# Reshaping a nanobody against the copper chaperone PCu(A)C

The starting design was a nanobody set against a methionine-rich face of PCu(A)C, a copper chaperone from Pseudomonadota.

Target: MKALVATAFLASAASLPAWAANVSVTDAWARATMPGQKVSAAYMQIRTDAPARLLSATSPVVPRVEVHEMKMDAGVMRMRQLQAVDLPAGKTVSLEPGGLHIMLMNLPKPIAAGDVIPLTLVIESGGVQQTVEVKAEARAPGKGTMHGH

Starting binder: QVQLVESGGGLVQTGDSLRLSCAASGRTSSIWAMGWFRQAPGKERELVAAILILDGHTYYADFAKGRFTISRDNAKNMLYLRMSSLKPEDTAVYYCAALVISVTGTKFRTYQYWGQGTQVTVSS

Structure prediction before any mutation:
């Protein structure tokens, strides 16, 4: 739209571009597995400069990758697969333990602390899809605790 | 499949502490979360506490906050509930439960595997 000239400045809010949003991913990491575990998760912070949606994630080293939400529903913890995650313009969306996360399933081998899990995100904005490459470094499993003997 | 066996219940007095244990065995490789539930006579089963196995994130029912601690020994496939400052209203059968993620995804998941329960009785 040429009319953005419109805008002599004043029209700087006239419309969002029809092209891909600028996507920033920070703090990407994965959970290292315990012996015998065939599932894990990856986490990150996602920010976009235009309204967008995370549609899916894939990895060349993980056979099955799904985007999930964990939440408490009527006092019961529930988890579900999501078909998309909304990414409001200018807001950081957190994928974090106990909330939104990328599930890593059917793992062919253990994930060790320090391993790097390559992920490809598919993000849609304004009807345009783009891919975003992310490297999630694995961190040690959450602590087991030796309580109350 | 997954088997869960609770232990550590018993009769205690108000103000006492007690630790419940749950041994998990079988196909534990896809356990995502474990939890403790309780059911008093004539009441519905309710969540006490839950833990995400790999990241250690915990959840507590309001009545449990500050008094109960859920924990797991990942190497031993053991889940624990340490209960302190016990009250008569904590009297219930306590159940261990596991949420398993299979390679065949589902739209919604909640706890699929349950132990037989262990009785906790708190006398005044």
């Amino acid at each position: 739209m040429k009319a953005l000239v419109a805008t002599a400045f004043l029209a700087s809010a006239a419309s969002l571009p029809a092209w891909a949003a600028n996507v920033s991913v920070t703090d990407a990491w994965a959970r290292a597995t315990m012996p015998g575990q065939k599932v894990s998760a990856a986490y990150m912070q996602i920010r976009t400069d235009a309204p967008a949606r995370l549609l899916s994630a894939t990895s060349p080293v993980v056979p099955r990758v799904e985007v999930h939400e964990m939440k408490m529903d009527a006092g019961v913890m529930r988890m579900r697969q999501l078909q998309a995650v909304d990414l409001p313009a200018g807001k950081t969306v957190s994928l974090e333990p106990g909330g939104l996360h990328i599930m890593l399933m059917n793992l062919p081998k253990p994930i060790a602390a320090g391993d790097v899990i390559p992920l490809t995100l598919v993000i849609e904005s304004g009807g345009v899809q783009q891919t975003v490459e992310v490297k999630a470094e694995a961190r040690a499993p959450g602590k087991g605790t030796m309580h109350g003997h | 499949q997954v088997q869960l066996v609770e232990s550590g219940g018993g009769l205690v007095q108000t103000g006492d502490s007690l630790r419940l244990s749950c041994a998990a065995s079988g196909r534990t490789s896809s356990i995502w979360a474990m939890g403790w539930f309780r059911q008093a006579p004539g009441k519905e089963r309710e969540l006490v506490a839950a833990i995400l196995i790999l990241d250690g994130h915990t959840y507590y029912a309001d009545f449990a906050k500050g008094r109960f601690t859920i924990s797991r020994d990942n190497a031993k496939n053991m889940l624990y509930l340490r209960m302190s400052s016990l009250k008569p209203e904590d009297t219930a059968v306590y159940y261990c439960a596991a949420l398993v993620i299979s390679v065949t995804g589902t739209k919604f998941r909640t706890y699929q595997y349950w132990g037989q329960g262990t009785q906790v009785t708190v006398s005044s």

In the binder's CDR1 loop, W32 rested on target strands around M79 and M103. CDR2 reached from target R31 to M77, while CDR3 hydrogen-bonded to the backbone of target M77 and M79. Numbering is sequential along each chain and follows no antibody scheme.

Every structure here, and every gain or loss, is a computational estimate rather than a measurement. Each step made substitutions in the reference, meaning the best binder so far.

## 1. W32→Y + G105→T + K107→S + R109→E

W32 touched target V39, S40, M79, H101 and M103, and R109 paired backbones with M79. G105 and K107 only grazed the target. The binder bearing these substitutions was predicted to underperform the reference.

Y32 kept only target M79 and M103, and E109 lost the backbone bond. Either loss could explain the decline.

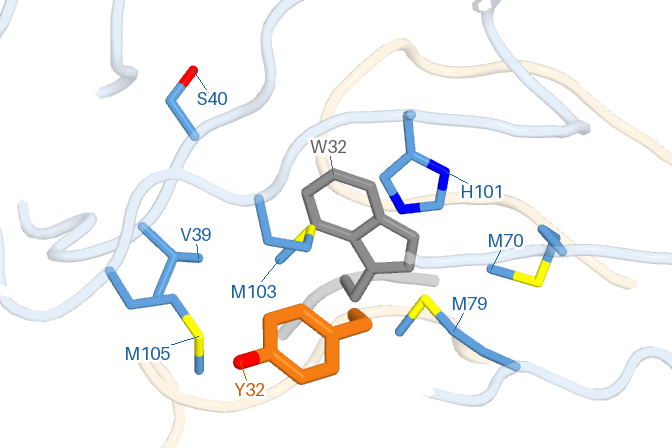
W32→Y, with the old side chain gray, the new one orange, and target residues including V39, M79 and H101 blue. Each close-up shows one of several predicted models, with close polar atoms joined by dashes; the description keeps to bonds found in a majority of the models.

## 2. I101→K + T110→Y + Y111→L

I101 lay against target M79, M103 and M105, while T110 bonded to the backbone of target M77 and Y111 leaned on that residue. This variant was predicted to bind far worse.

It could not be placed reliably on the target. Putting a charged lysine among methionines is one plausible cause.

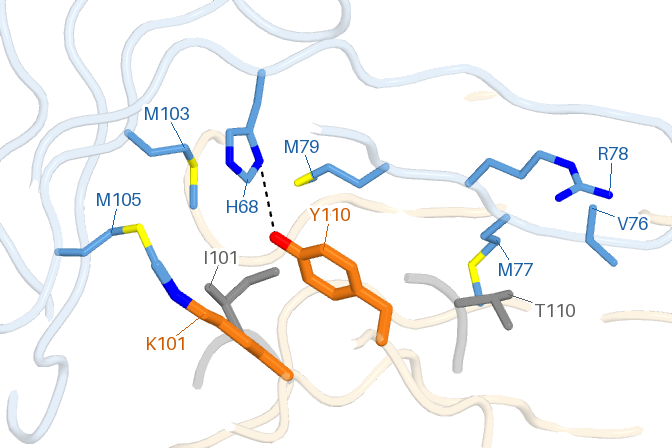
I101→K + T110→Y, with target M77, M79, M103 and M105.

## 3. L99→Y + G105→A + F108→R + R109→K

F108 rested on target R80 and R109 bonded to M79, while L99 and G105 made marginal contact. With this set included, the binder was expected to trail the reference.

R108 formed a salt bridge with target E66 but approached the like-charged R64. The binder shifted, K109 lost the backbone bond, and W32 left target V39, H101 and M103. Those costs probably outweighed the new contacts.

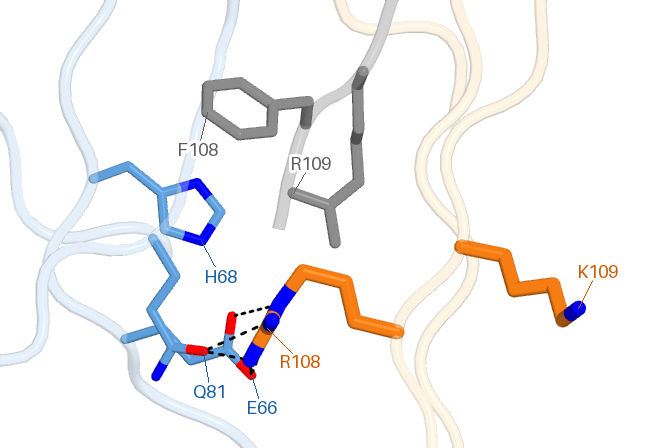
F108→R + R109→K near target E66, H68 and Q81, with the old binder laid onto the new pose.

## 4. W32→H + V103→D + T104→E + T110→V

W32 covered the patch around target M103, T110 bonded to target M77, and V103 and T104 brushed R64. The binder carrying these changes underperformed the reference in the predictions.

The pose moved, H32 held only target M79 and M103, and V110, lacking a hydroxyl, lost its hydrogen bond. The smaller ring and the missing bond are both suspects.

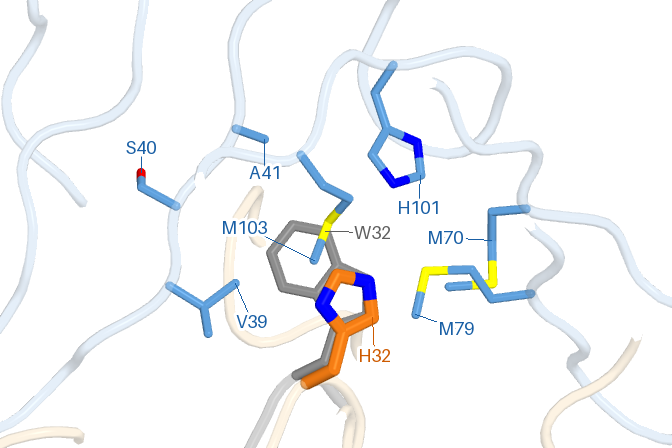
W32→H, with target V39, S40, M79, H101 and M103.

## 5. S29→R + I31→V + L99→D + G105→T

S29 paired backbones with target K38. I31 skimmed target Q37, L99 skimmed M77 and M79, and G105 lay near E66. The variant's computed binding was far worse.

No dependable pose emerged, though aspartate at 99 may have been costly beside nonpolar methionines.

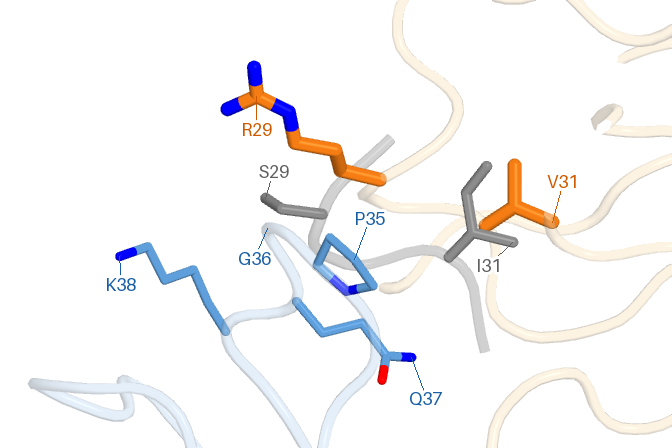
S29→R + I31→V, with target G36, Q37 and K38.

## 6. S30→N + R109→Y

S30 had no stable contact, and R109 held target M79 through its backbone. With this pair included, the binder was expected to outbind the reference, and it became the new one.

N30 took over contact with target V39 from W32. Y109 kept the backbone bond and also packed against M79, as aromatic rings often do with methionine. Either substitution, or both, could have supplied the gain.

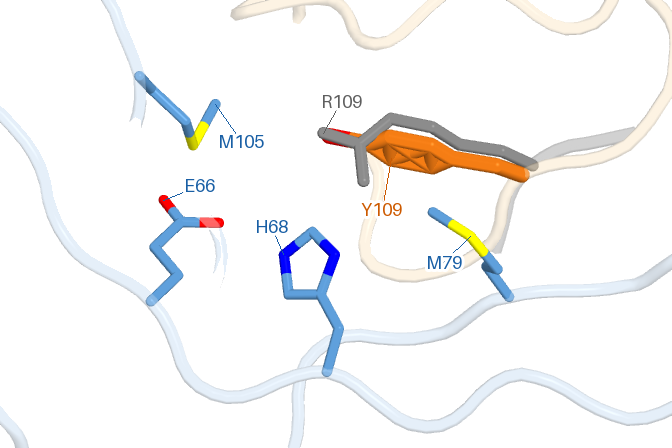
R109→Y, with target E66, H68, M79 and M105.

## 7. L52→R + Y109→R + T110→S + Y111→F

L52 sat against target M70, M77 and P97, while binder residues 109 to 111 engaged target V76, M77 and M79. The binder bearing these substitutions was predicted to fall far below the reference.

Its placement was uncertain. Arginine at 52 probably suited that greasy patch poorly, and the tyrosine at 109 was gone too.

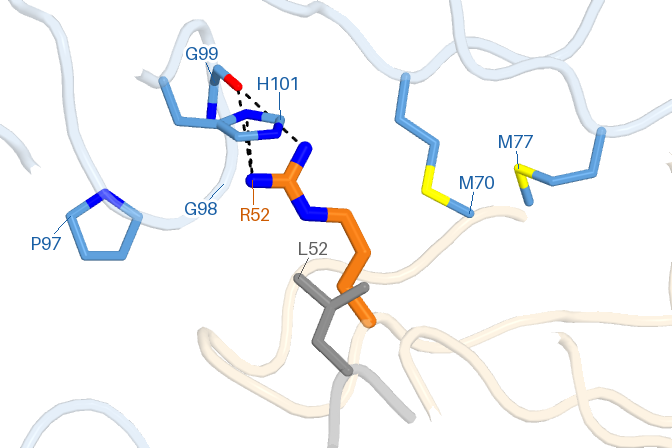
L52→R, with target M70, M77 and P97.

## 8. D55→N + L99→D + Y109→W

D55 made a salt bridge with target R31 and a hydrogen bond to Y43. L99 touched target M77, and Y109 held M79. This variant was modelled to bind far worse.

With no trustworthy pose, the cause is conjecture, but the set removed a charge beside an arginine and added one beside a methionine.

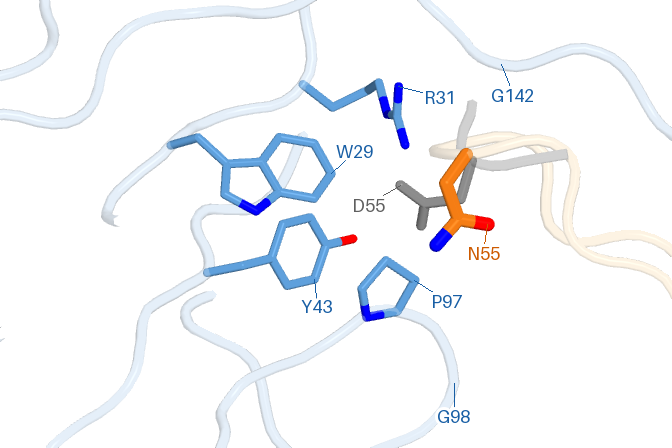
D55→N near target R31, Y43 and P97, with the variant laid onto the earlier design's pose.

## 9. S29→N + L54→Q + Y111→F

S29 bonded to target K38, and Y111 touched V76 and M77. L54 nestled among target R31, T33, M34, Q37 and S40 and paired backbones with G142. With these changes, the binder was expected to lag far behind the reference.

N29 moved to target G36 and Q37, and F111 kept only M77. Q54 hydrogen-bonded to target R31 and Q37 but gave up the G142 bond and most of leucine's packing. The new polar contacts apparently could not compensate.

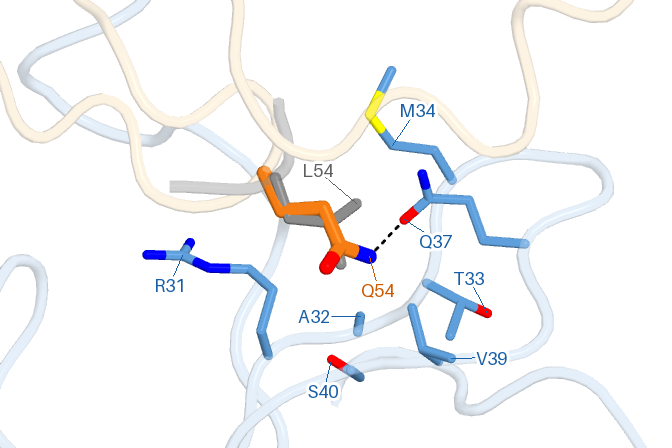
L54→Q, with target R31, T33, M34, Q37 and S40.

## 10. N30→S + H57→Y + F108→Q + Y109→E

N30 touched target V39, H57 touched P97, F108 grazed M79 and R80, and Y109 lay on M79. The resulting binder was computed to underperform the reference.

Y57 added target G98, but S30 let go of V39, and E109 kept its backbone bond without packing on M79. Undoing the contacts from step 6 was the likely cost.

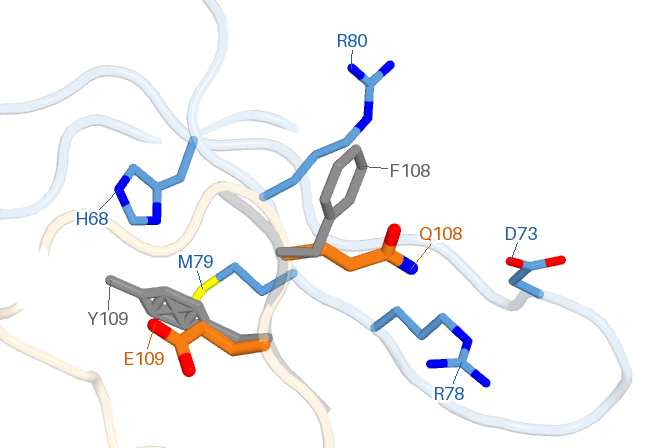
Y109→E + F108→Q, with target R78, M79 and R80.

## 11. N30→W + W32→L + L99→F + Y111→M

W32 covered target S40, A41, M79, H101 and M103. N30 met target V39, and both L99 and Y111 met M77. The variant was predicted to bind far worse.

W30 and F99 broadened their contacts, but L32 missed target S40, A41 and H101, and binder L54 lost M34 and the G142 bond. A tryptophan nearby seemingly could not replace the one at 32.

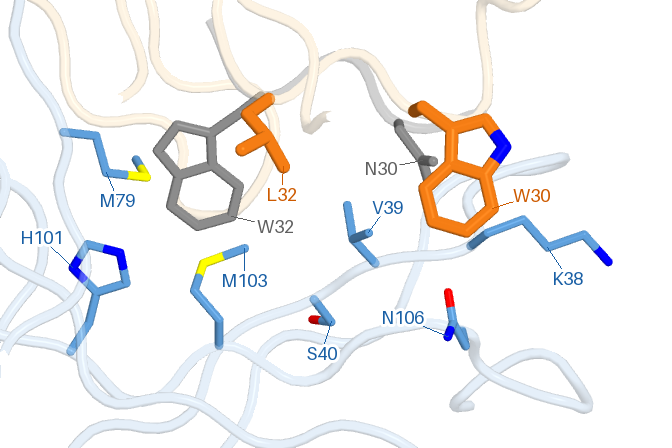
W32→L + N30→W, with target K38, V39, M79, H101 and M103.

## 12. W32→Y + A50→V + G56→T + F108→D

W32 occupied that same patch, whereas A50, G56 and F108 hardly reached the target. With this set in place, the binder was expected to underperform the reference.

V50 gained packing on target M77 and T56 on G142, yet Y32 again retained only M79 and M103. The echo of step 1 suggests that tryptophan's larger surface mattered, although it was never changed alone.

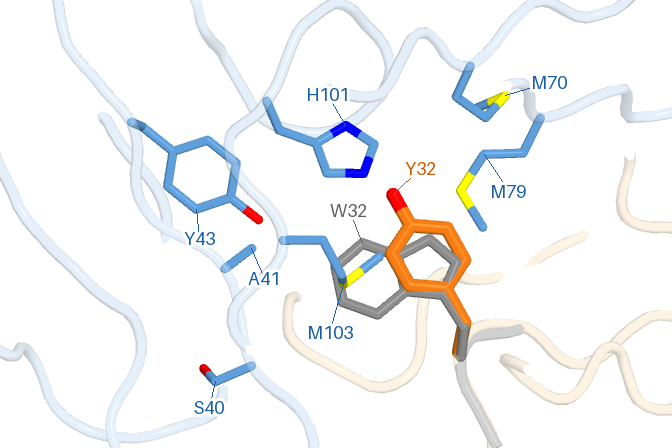
W32→Y, with target S40, A41, M79, H101 and M103.

## 13. I31→E + A33→Y + Y111→F

I31 brushed target Q37, A33 touched M77, and Y111 touched V76 and M77. The binder bearing this trio was predicted to outperform the reference and replaced it.

Y33 spanned target M70 and M77, which binder L52 relinquished. F111 stayed on M77, and E31 remained peripheral. Rearranged methionine packing may have helped. Y111→F, also present in steps 7 and 9, was evidently tolerable here.

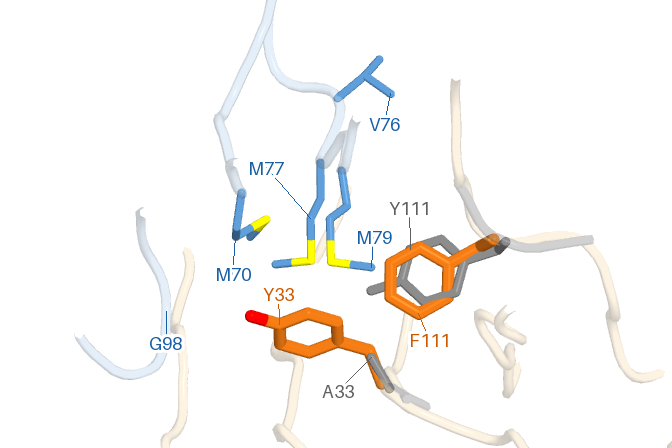
A33→Y + Y111→F, with target M70, V76 and M77.

## 14. N30→D + Y33→A + G105→T

N30 rested on target V39, Y33 covered M70 and M77, and G105 grazed R64. This variant's predicted binding was worse.

A33 had no lasting contact, and neither D30 nor binder W32 packed against target V39 any longer. Loosening the hold on V39 may have contributed.

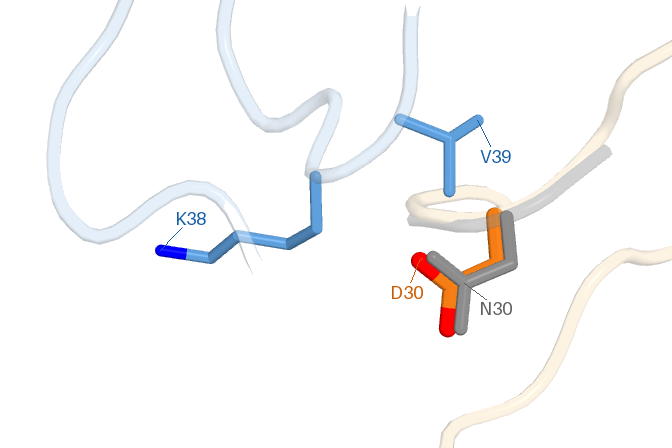
N30→D, with target K38 and V39.

## 15. Y33→A + H57→N + I101→V + V103→D

Y33 covered target M70 and M77, H57 touched P97 and G98, and I101 met V39, M79 and M103. The V103 backbone bonded to target R64. With these substitutions, the binder was expected to outbind the reference, and it was carried forward.

A33 touched target M77, binder L52 returned to M70 and M77, and N57 only skimmed P97. V101 settled on target M105. D103 kept the backbone bond, perhaps also benefiting from R64's positive charge. The contacts do not clearly explain the gain, but they show that L52 could cover for the missing tyrosine.

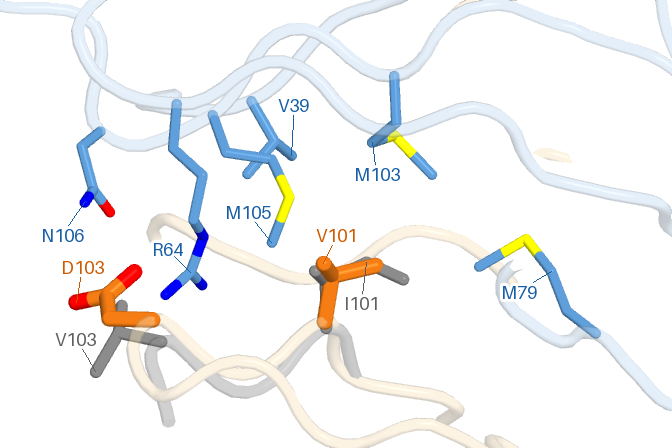
I101→V + V103→D, with target R64, M79, M103 and M105.

## What the target wants

Step 15 gave the best design, with a confidently modelled interface and predicted binding far better than at the start. It carried S30→N + I31→E + H57→N + I101→V + V103→D + R109→Y + Y111→F.

Final binder: QVQLVESGGGLVQTGDSLRLSCAASGRTSNEWAMGWFRQAPGKERELVAAILILDGNTYYADFAKGRFTISRDNAKNMLYLRMSSLKPEDTAVYYCAALVVSDTGTKFYTFQYWGQGTQVTVSS

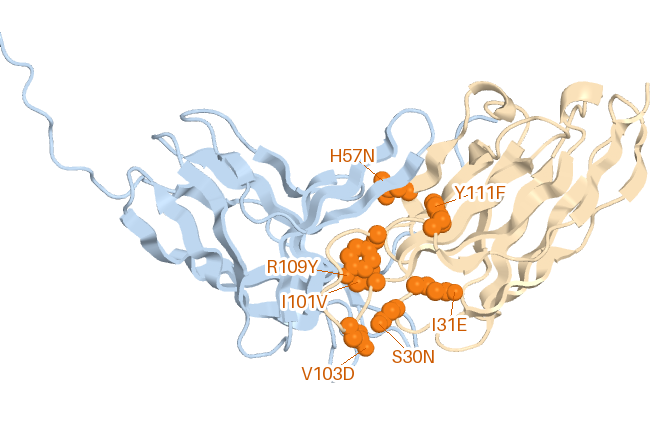
The final complex, with the target pale blue, the binder pale orange, and side chains that differ from the start as orange spheres.

Because substitutions came in groups, preferences at single positions are inferences. The predictions favor covering the target's methionines with nonpolar and aromatic binder side chains: tryptophan at 32, leucine at 52 and 99, valine or isoleucine at 101, tyrosine at 109 and an aromatic ring at 111.

Around that core, they favor asparagine at 30 against target V39, leucine at 54 beside M34, and aspartate at 55 opposite R31. They also favor keeping the hydrogen bonds from binder S29, Y109 and T110 to the backbone of target K38, M79 and M77, respectively.

They argue against shrinking W32, placing charges against the methionines, or trading established packing for new polar contacts.